The target is a putative DNA polymerase domain protein, possibly just one domain of it. Its binding site is a mostly helical surface where aromatic and aliphatic side chains lie beside a more polar edge.

Target sequence: MLFLPYDFETTGLTVHPKAPLGMQPRPIEFAGLLTDGKEILETFEFIINPEIVIEEIITKITGLTNEDLECNPPFINFVPQLKEIFKKTDATIAHNHAFDKNILDYALQREGLTLGDVNFPEINICTVEQTLPIFGRRVKLQELYELYFGKYEQKHRALDDVILLHKVCQQIGVYDIWSK

The starting design, a 93-residue minibinder: SSVKIRKIRKMIRALKKGDDSGLKETGKLIKKIVKDARGDKEAHMKLKAHRLFFRLSSKQLLKTKDKGSKALDRKVLREHLRQIIEIQKELDQ

The predicted pose of the binder on its target:
Amino acid sequence: MLFLPYDFETTGLTVHPKAPLGMQPRPIEFAGLLTDGKEILETFEFIINPEIVIEEIITKITGLTNEDLECNPPFINFVPQLKEIFKKTDATIAHNHAFDKNILDYALQREGLTLGDVNFPEINICTVEQTLPIFGRRVKLQELYELYFGKYEQKHRALDDVILLHKVCQQIGVYDIWSK
Amino acid sequence: SSVKIRKIRKMIRALKKGDDSGLKETGKLIKKIVKDARGDKEAHMKLKAHRLFFRLSSKQLLKTKDKGSKALDRKVLREHLRQIIEIQKELDQ
């Protein structure tokens, strides 16, 4: 069984689902890794031109400037790669998976596409949902990581967050629980 | 400790059969394993985290009424027990 821990950096937080599509945030970075739960088989990292000017606060959070983004292709140019990544994937994993799925879905809708058009897997695993009943509250990814590995200095890169997610999944048993 | 490992494996097998009666005794055993590991900082930290998950997941299992959700809770417990076994094996080397 092949898993894809992944993460999107965005121009902001999602707003009400009924809001116009143009008001929803746009992806600016995608990171993912393909794994059988033991080995990292492939890694993926795209910087995505959102085709809008981002606010300075987004640059402060993500480390990506408008200049960085403008030098990269827009989202539509990555759709073929996303199709291939998802075709190889049996299950996606994200920390707060609904957010990342919505970002992808809104980006696809802007291009007249659907999640089905990119082979988005049917099995979606949310590490917030996996841990919320146990802790009785939402737990940040960094908090979960630090339980097992000690203090971590955040590096503000999407692939680094995906590697954290992968290591947490190995420790809390996501791969073994979902494998057959 | 091969005795500690055998007792945890017994609890894993019991959980596979839906027998939750050994959770409290297993919790006491895990507490002792954590205490005995204080000399190895990395192992001690990981064992403390697995113990926390075991304790909280045991509470969740006892609250859960749906049979499908109980089976999942038992699977989570078994995985943390398996991880504790692997760490204990490394410490025994």
């Amino acid at each position: 069984m092949l898993f894809l821990p992944y993460d999107f950096e965005t121009t902001g937080l999602t707003v009400h689902p009924k809001a116009p599509l143009g008001m929803q945030p746009r992806p600016i970075e995608f990171a993912g890794l393909l794994t059988d739960g033991k080995e990292i088989l492939e890694t993926f990292e795209f910087i995505i031109n959102p085709e809008i000017v981002i606010e300075e606060i987004i640059t402060k959070i993500t480390g990506l400037t408008n200049e960085d983004l403008e030098c990269n292709p827009p989202f539509i140019n990555f759709v073929p790669q996303l199709k291939e990544i998802f075709k190889k994937t049996d299950a996606t994993i994200a920390h707060n998976h609904a957010f990342d799925k919505n970002i992808l879905d809104y980006a696809l809708q802007r291009e007249g596409l659907t999640l089905g058009d990119v082979n988005f897997p049917e099995i979606n695993i949310c590490t917030v949902e996996q841990t919320l009943p146990i802790f009785g509250r939402r737990v940040k990814l960094q908090e979960l990581y630090e339980l097992y590995f000690g203090k971590y200095e955040q590096k503000h890169r999407a692939l680094d967050d995906v590697i954290l997610l992968h290591k947490v999944c190995q420790q809390i048993g996501v791969y073994d629980i979902w494998s057959k | 400790s091969s005795v500690k490992i055998r007792k945890i494996r017994k609890m894993i097998r019991a959980l596979k059969k839906g027998d939750d009666s050994g959770l409290k005794e297993t919790g006491k055993l895990i507490k002792k394993i954590v205490k005995d590991a204080r000399g190895d900082k990395e192992a001690h930290m990981k064992l403390k985290a697995h113990r926390l998950f075991f304790r909280l997941s045991s509470k969740q299992l006892l609250k859960t009424k749906d049979k499908g959700s109980k089976a999942l809770d038992r699977k989570v417990l078994r995985e943390h027990l398996r991880q504790i076994i692997e760490i204990q094996k490394e410490l025994d080397q």

Binder helix 3 lies across the target's Ile134, Phe135, Leu147 and Tyr148, while helix 4 meets its stretch from Gln170 to Ile177. All structures and outcomes here are computed predictions of the interface, not measurements. Each round mutates the best design so far, called the template, and is compared with it.

Round 1 changes Ser69 to Leu, for which the model expects binding to fall sharply. This helix 4 serine has no lasting contact with the target, yet the variant cannot be placed reliably on the site. The contacts do not explain the loss.

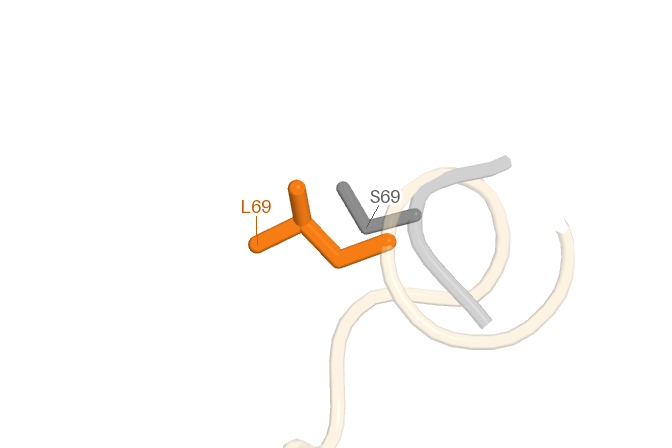
Ser69 to Leu, overlaid on the template's pose, with the old side chain gray and the new one orange; target residues, blue in close-ups, are too distant to appear here. Here and below, any dashes link polar atoms that lie close in one sampled model; the text follows the consensus of the predictions, so the two can differ.

In round 2, our model suggests that Glu79 to His greatly enhances recognition of the target. The glutamate rests against the target's Gly173 and Asp176, putting like charges close together. Histidine instead hydrogen-bonds to Asp176 and to the backbone of Gln171 and Gly173, and also lies against Ile172. Trading repulsion for hydrogen bonds probably explains the gain. Elsewhere, binder His50 gains a hydrogen bond to Gln171 and binder Lys46 reaches Tyr148 and Phe149, while binder Lys75 loses its bond to the Ile177 backbone. This variant becomes the template.

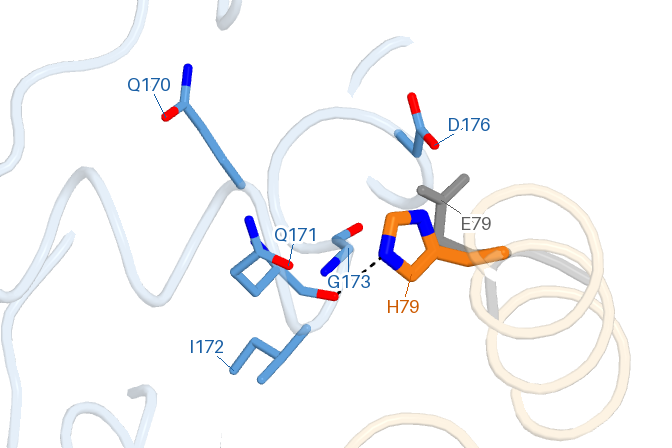
Glu79 to His, with target Gln171, Ile172, Gly173 and Asp176.

The thing to know about round 3, His79 to Thr, is that it is predicted to weaken the interaction severely. Threonine touches the target's Gly173 and Asp176 but makes none of the histidine's hydrogen bonds. Simply avoiding a negative charge here appears insufficient, and His79 stays.

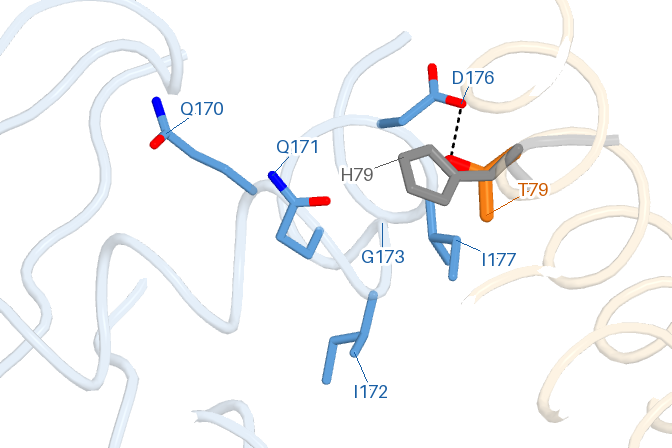
His79 to Thr, with target Gln171, Gly173 and Asp176.

Round 4 concerns Met45 to Arg, and predicted binding holds about level. Arginine covers the target's Tyr148, Phe149 and Gly150 as methionine does, and adds Leu147. Its long aliphatic stem plausibly stands in for methionine, but the added contact brings no clear benefit, so the template is unchanged.

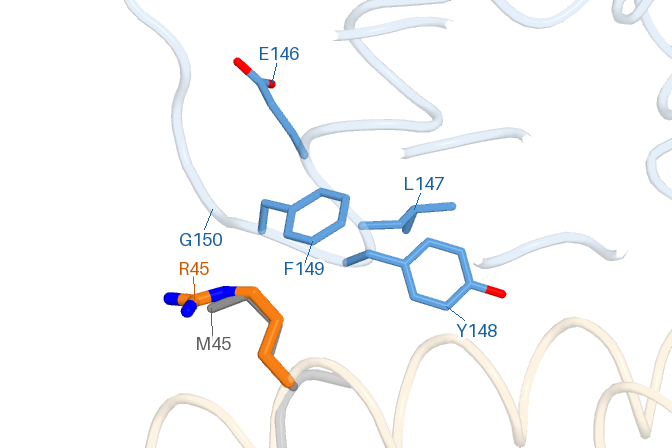
Met45 to Arg, with target Leu147, Tyr148, Phe149 and Gly150.

There is reason to expect that Leu72 to Tyr, in round 5, makes binding neither stronger nor weaker. Leucine only grazes the target's Ile177, whereas the larger ring settles against it. Fuller contact with this residue seems to count for little, and Leu72 is retained.

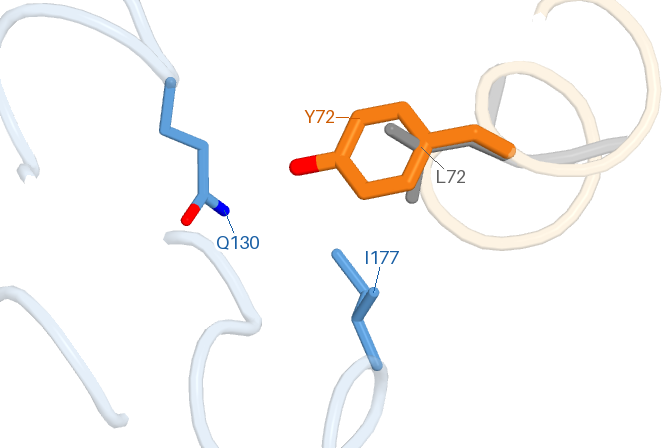
Leu72 to Tyr, with target Gln130 and Ile177.

In round 6, with Leu52 to Phe and His80 to Arg, the binder's modelled hold is far weaker. In the template, Leu52 sits against the target's Phe135 and Leu147, and His80 against its Ile172; the variant finds no dependable bound arrangement. A bulkier ring may crowd the interface, or arginine may bring charge onto a nonpolar spot, but the pair does not separate these possibilities.

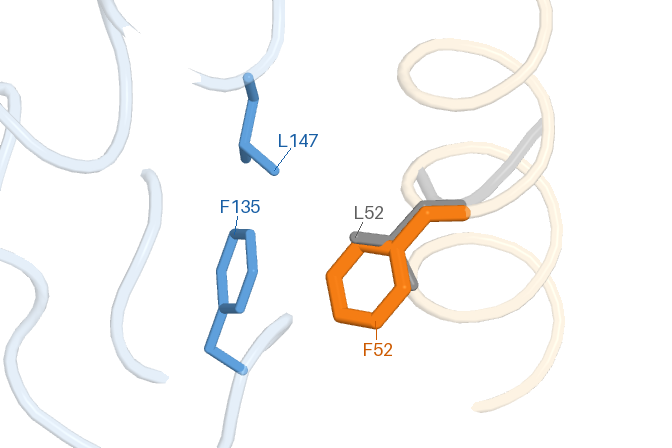
Leu52 to Phe, overlaid on the template's pose, with target Phe135 and Leu147.

For round 7, Met45 to Trp with Phe53 to Leu, the model expects binding to fall steeply, and again gives no trustworthy placement. The template's Phe53 nestles among the target's Ile134, Phe135, Tyr148 and Ile172, a hydrophobic cluster that leucine may underfill. Tryptophan might also fit poorly where flexible Met45 runs along target residues Tyr148 to Gly150. Neither mutation is kept.

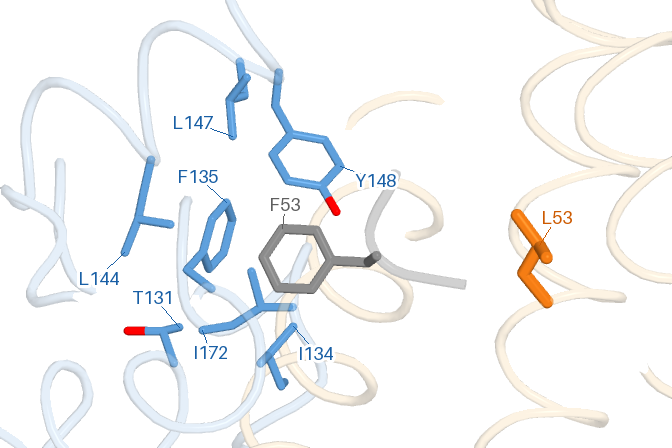
Phe53 to Leu, overlaid on the template's pose, with target Ile134, Phe135, Tyr148 and Ile172.

Round 8 pairs Lys46 to His with His79 to Phe, which our model suggests hinders recognition. Binder His46 gains a hydrogen bond to the target's Tyr148 backbone but gives up the lysine's contact with Phe149. Binder Phe79 still covers Gln171, Ile172 and Gly173, yet its ring cannot hydrogen-bond to that backbone or to Asp176. This is a likely cost, although the two mutations are not separated.

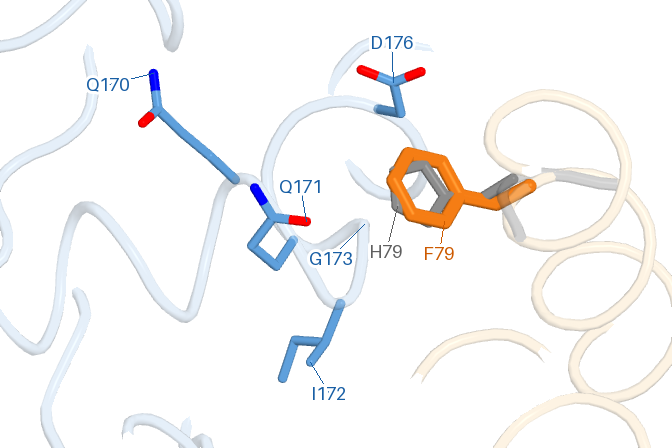
His79 to Phe, with target Gln171, Ile172, Gly173 and Asp176.

The point about round 9, His50 to Glu with His79 to Phe, is that it weakens the predicted interaction. Binder Glu50 keeps a hydrogen bond to the target's Tyr148 but loses Gln171, and binder Lys46 comes away from Tyr148 and Phe149. Phe79 again lacks the histidine's hydrogen bonds. Its presence in both weaker pairs casts suspicion on it without proving it responsible.

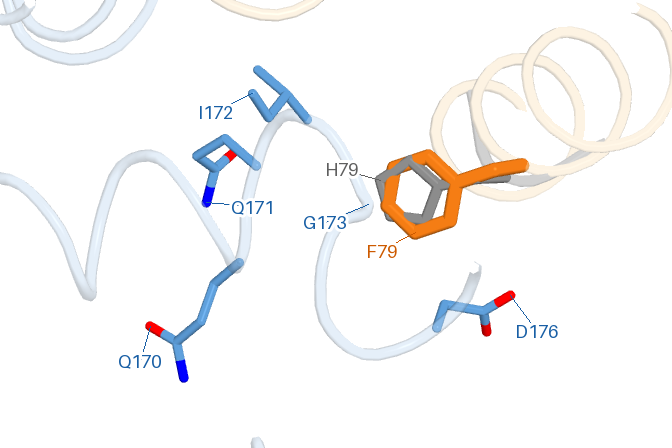
His79 to Phe, with target Gln170 through Gly173 and Asp176.

Round 10 brings Met45 to Arg together with Asp73 to Leu, and computed binding improves. Binder Arg45 again adds the target's Leu147 to the methionine's contacts. On helix 4, Asp73 has no persistent target contact, whereas leucine brushes the target's Ile134. Since Arg45 alone makes little difference on the same template, the gain points to Leu73, by itself or in concert with the arginine. So light a contact hardly explains it; removing a charge near a hydrophobic surface or steadying the helix may contribute. Both mutations enter the template.

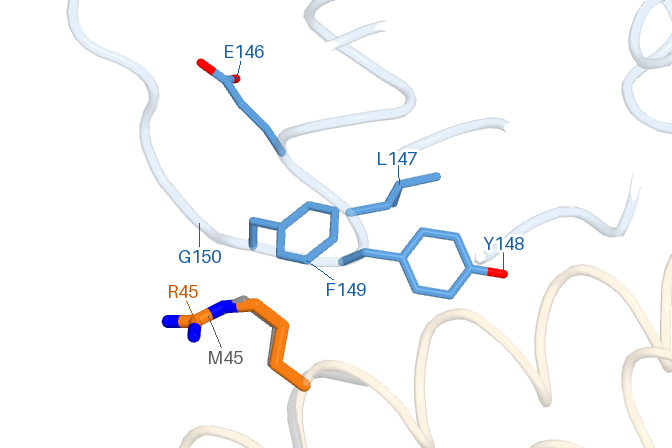
Met45 to Arg, with target Glu146 through Gly150.

In round 11, there is reason to expect that Phe53 to Ile with Leu56 to Met makes binding much weaker. Binder Met56 preserves the leucine's contacts with the target's Ile134 and Phe135. Binder Ile53, however, keeps only Phe135 and Tyr148, losing Thr131, Ile134 and Ile172, and binder His50 no longer hydrogen-bonds to Tyr148. As in round 7, a smaller aliphatic residue may fail to span the cluster, though position 53 is not tested alone.

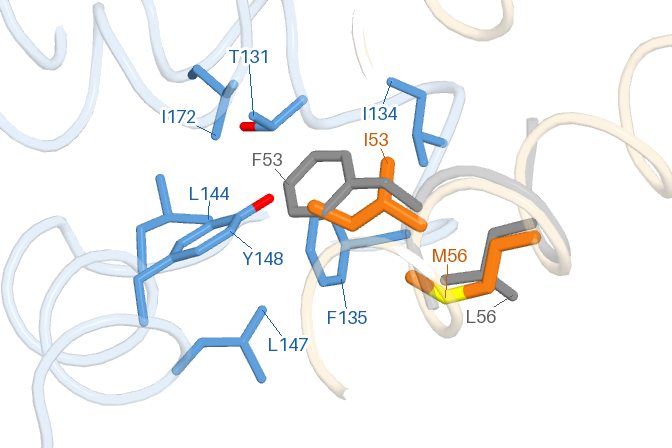
Phe53 to Ile and Leu56 to Met, with target Thr131, Ile134, Phe135, Tyr148 and Ile172.

In the round 12 variant, Arg45 to Phe with Leu73 to Val, the binder's predicted hold is far weaker. Phenylalanine meets the same target residues as arginine, Leu147 through Gly150, while valine loses the faint touch on the target's Ile134. These small contact changes do not account for so large a drop. Valine's lower helix propensity or the rigidity of the ring could be involved.

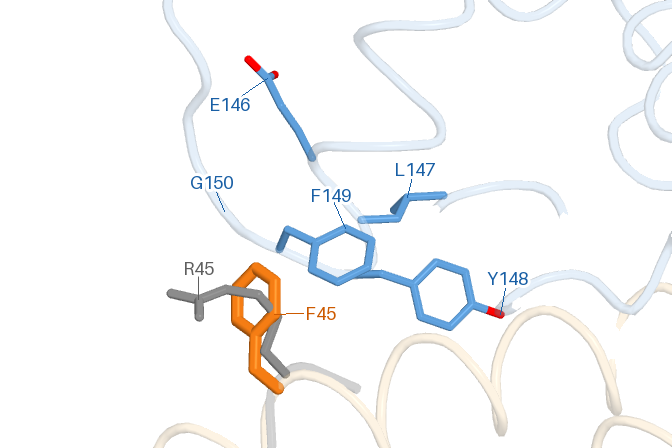
Arg45 to Phe, with target Leu147, Tyr148, Phe149 and Gly150.

For His50 to Glu on its own, in round 13, the model expects binding to fall. The histidine hydrogen-bonds to both Tyr148 and Gln171 of the target, linking two parts of the site, while glutamate holds only Tyr148. That bridge therefore appears useful, and its loss could explain some or all of the round 9 result.

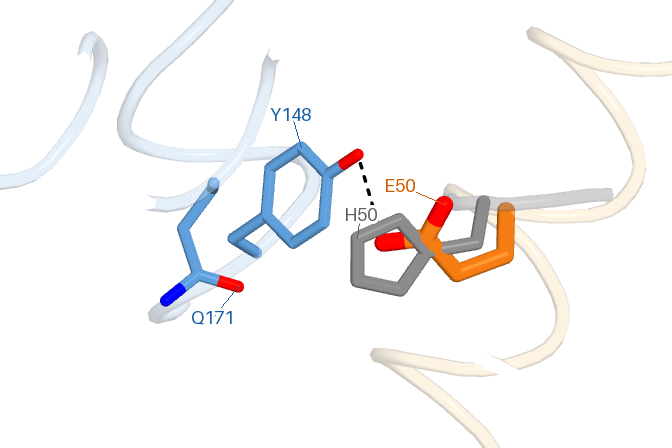
His50 to Glu, with target Tyr148 and Gln171.

Our model suggests that round 14, Leu72 to Ile with His79 to Tyr, hinders recognition. Isoleucine loses the leucine's glancing contact with the target's Ile177. Tyrosine hydrogen-bonds to the target backbone at Gln170 and Gln171 but misses the bonds to Gly173 and Asp176. Binder His50 also parts from Gln171, and binder Lys46 from Phe149, though binder Gln60 reaches Ile134. The longer side chain at 79 may disturb the polar network, but either mutation could contribute.

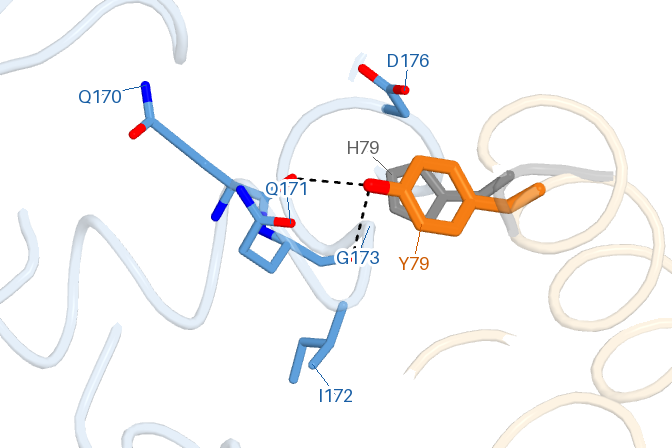
His79 to Tyr, with target Gln170, Gln171, Gly173 and Asp176.

The thing to know about Ala49 to Ile with Leu56 to Lys, in round 15, is that it greatly weakens the modelled interaction. Isoleucine meets the target's Leu147 and Tyr148 just as alanine does, while lysine keeps Ile134 but loses Phe135. Binder Arg45 slips off Phe149 and Gly150 and binder His50 loses its Tyr148 hydrogen bond, and new contacts from binder Leu52 and His80 do not compensate. Extra bulk at 49 may shift the helix, and a charge at 56 probably suits its nonpolar neighbours poorly.

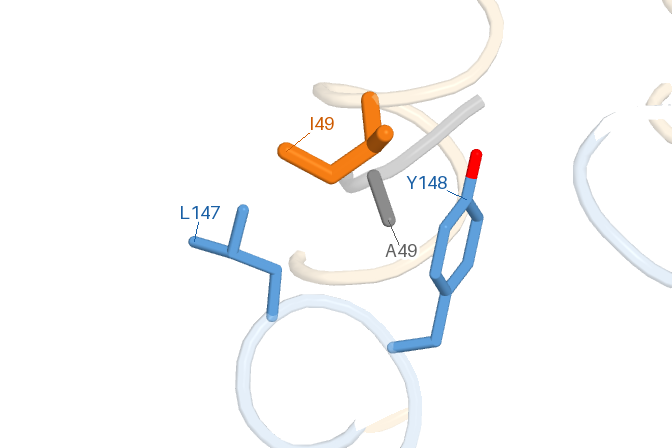
Ala49 to Ile, with target Leu147 and Tyr148.

Round 16 concerns Ser57 to Thr, and predicted binding stays about the same. Both side chains only skim the target's Ile134, so the added methyl group seems to find little to do. Ser57 remains.

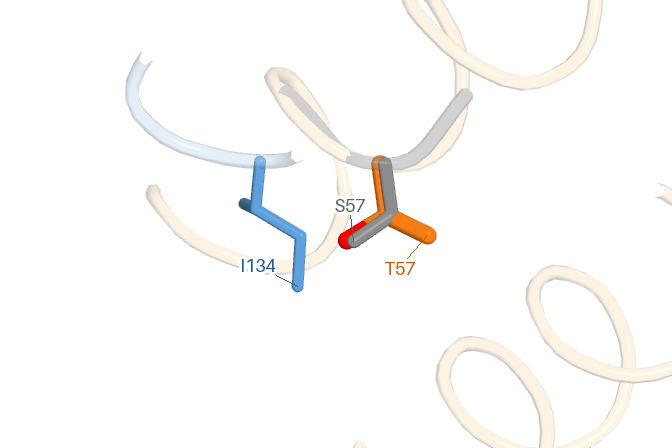
Ser57 to Thr, with target Ile134.

The best design overall is the round 10 template, carrying Met45 to Arg, Asp73 to Leu and Glu79 to His. It is predicted to bind far better than the start, with a confidently modelled interface.

Final sequence: SSVKIRKIRKMIRALKKGDDSGLKETGKLIKKIVKDARGDKEAHRKLKAHRLFFRLSSKQLLKTKDKGSKALLRKVLRHHLRQIIEIQKELDQ

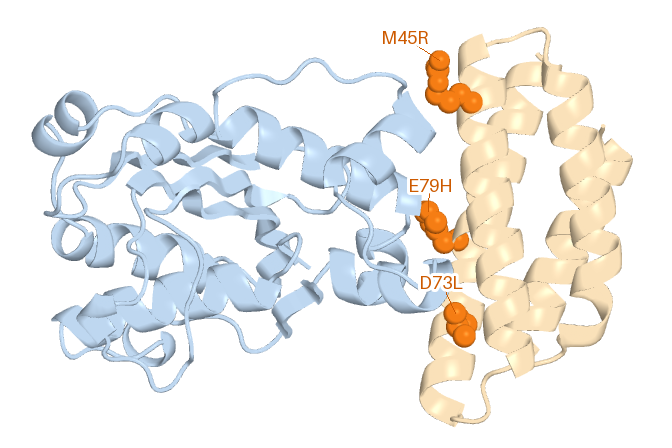
The whole final complex, with the target pale blue, the binder pale orange and the side chains that differ from the start as orange spheres.

The predictions favor a binder that covers the target's hydrophobic patch and hydrogen-bonds along its polar edge. The clearest preference is histidine at binder position 79, engaging the target's Asp176 and the backbone of Gln171 and Gly173. Histidine is also preferred to glutamate at 50, where it bridges the target's Tyr148 and Gln171.

On the less direct evidence of paired mutations, they favor an aromatic Phe53 in the cluster around the target's Phe135, flanked by Leu52 and Leu56, with a small Ala49 and a leucine at 73. Binder position 45 accepts a long, flexible methionine or arginine, while tyrosine at 72 and threonine at 57 are tolerated without benefit. The predictions argue against glutamate or threonine at 79 and leucine at 69 and, more tentatively, against other rings at 79, a smaller residue at 53, and added bulk or charge on the hydrophobic face.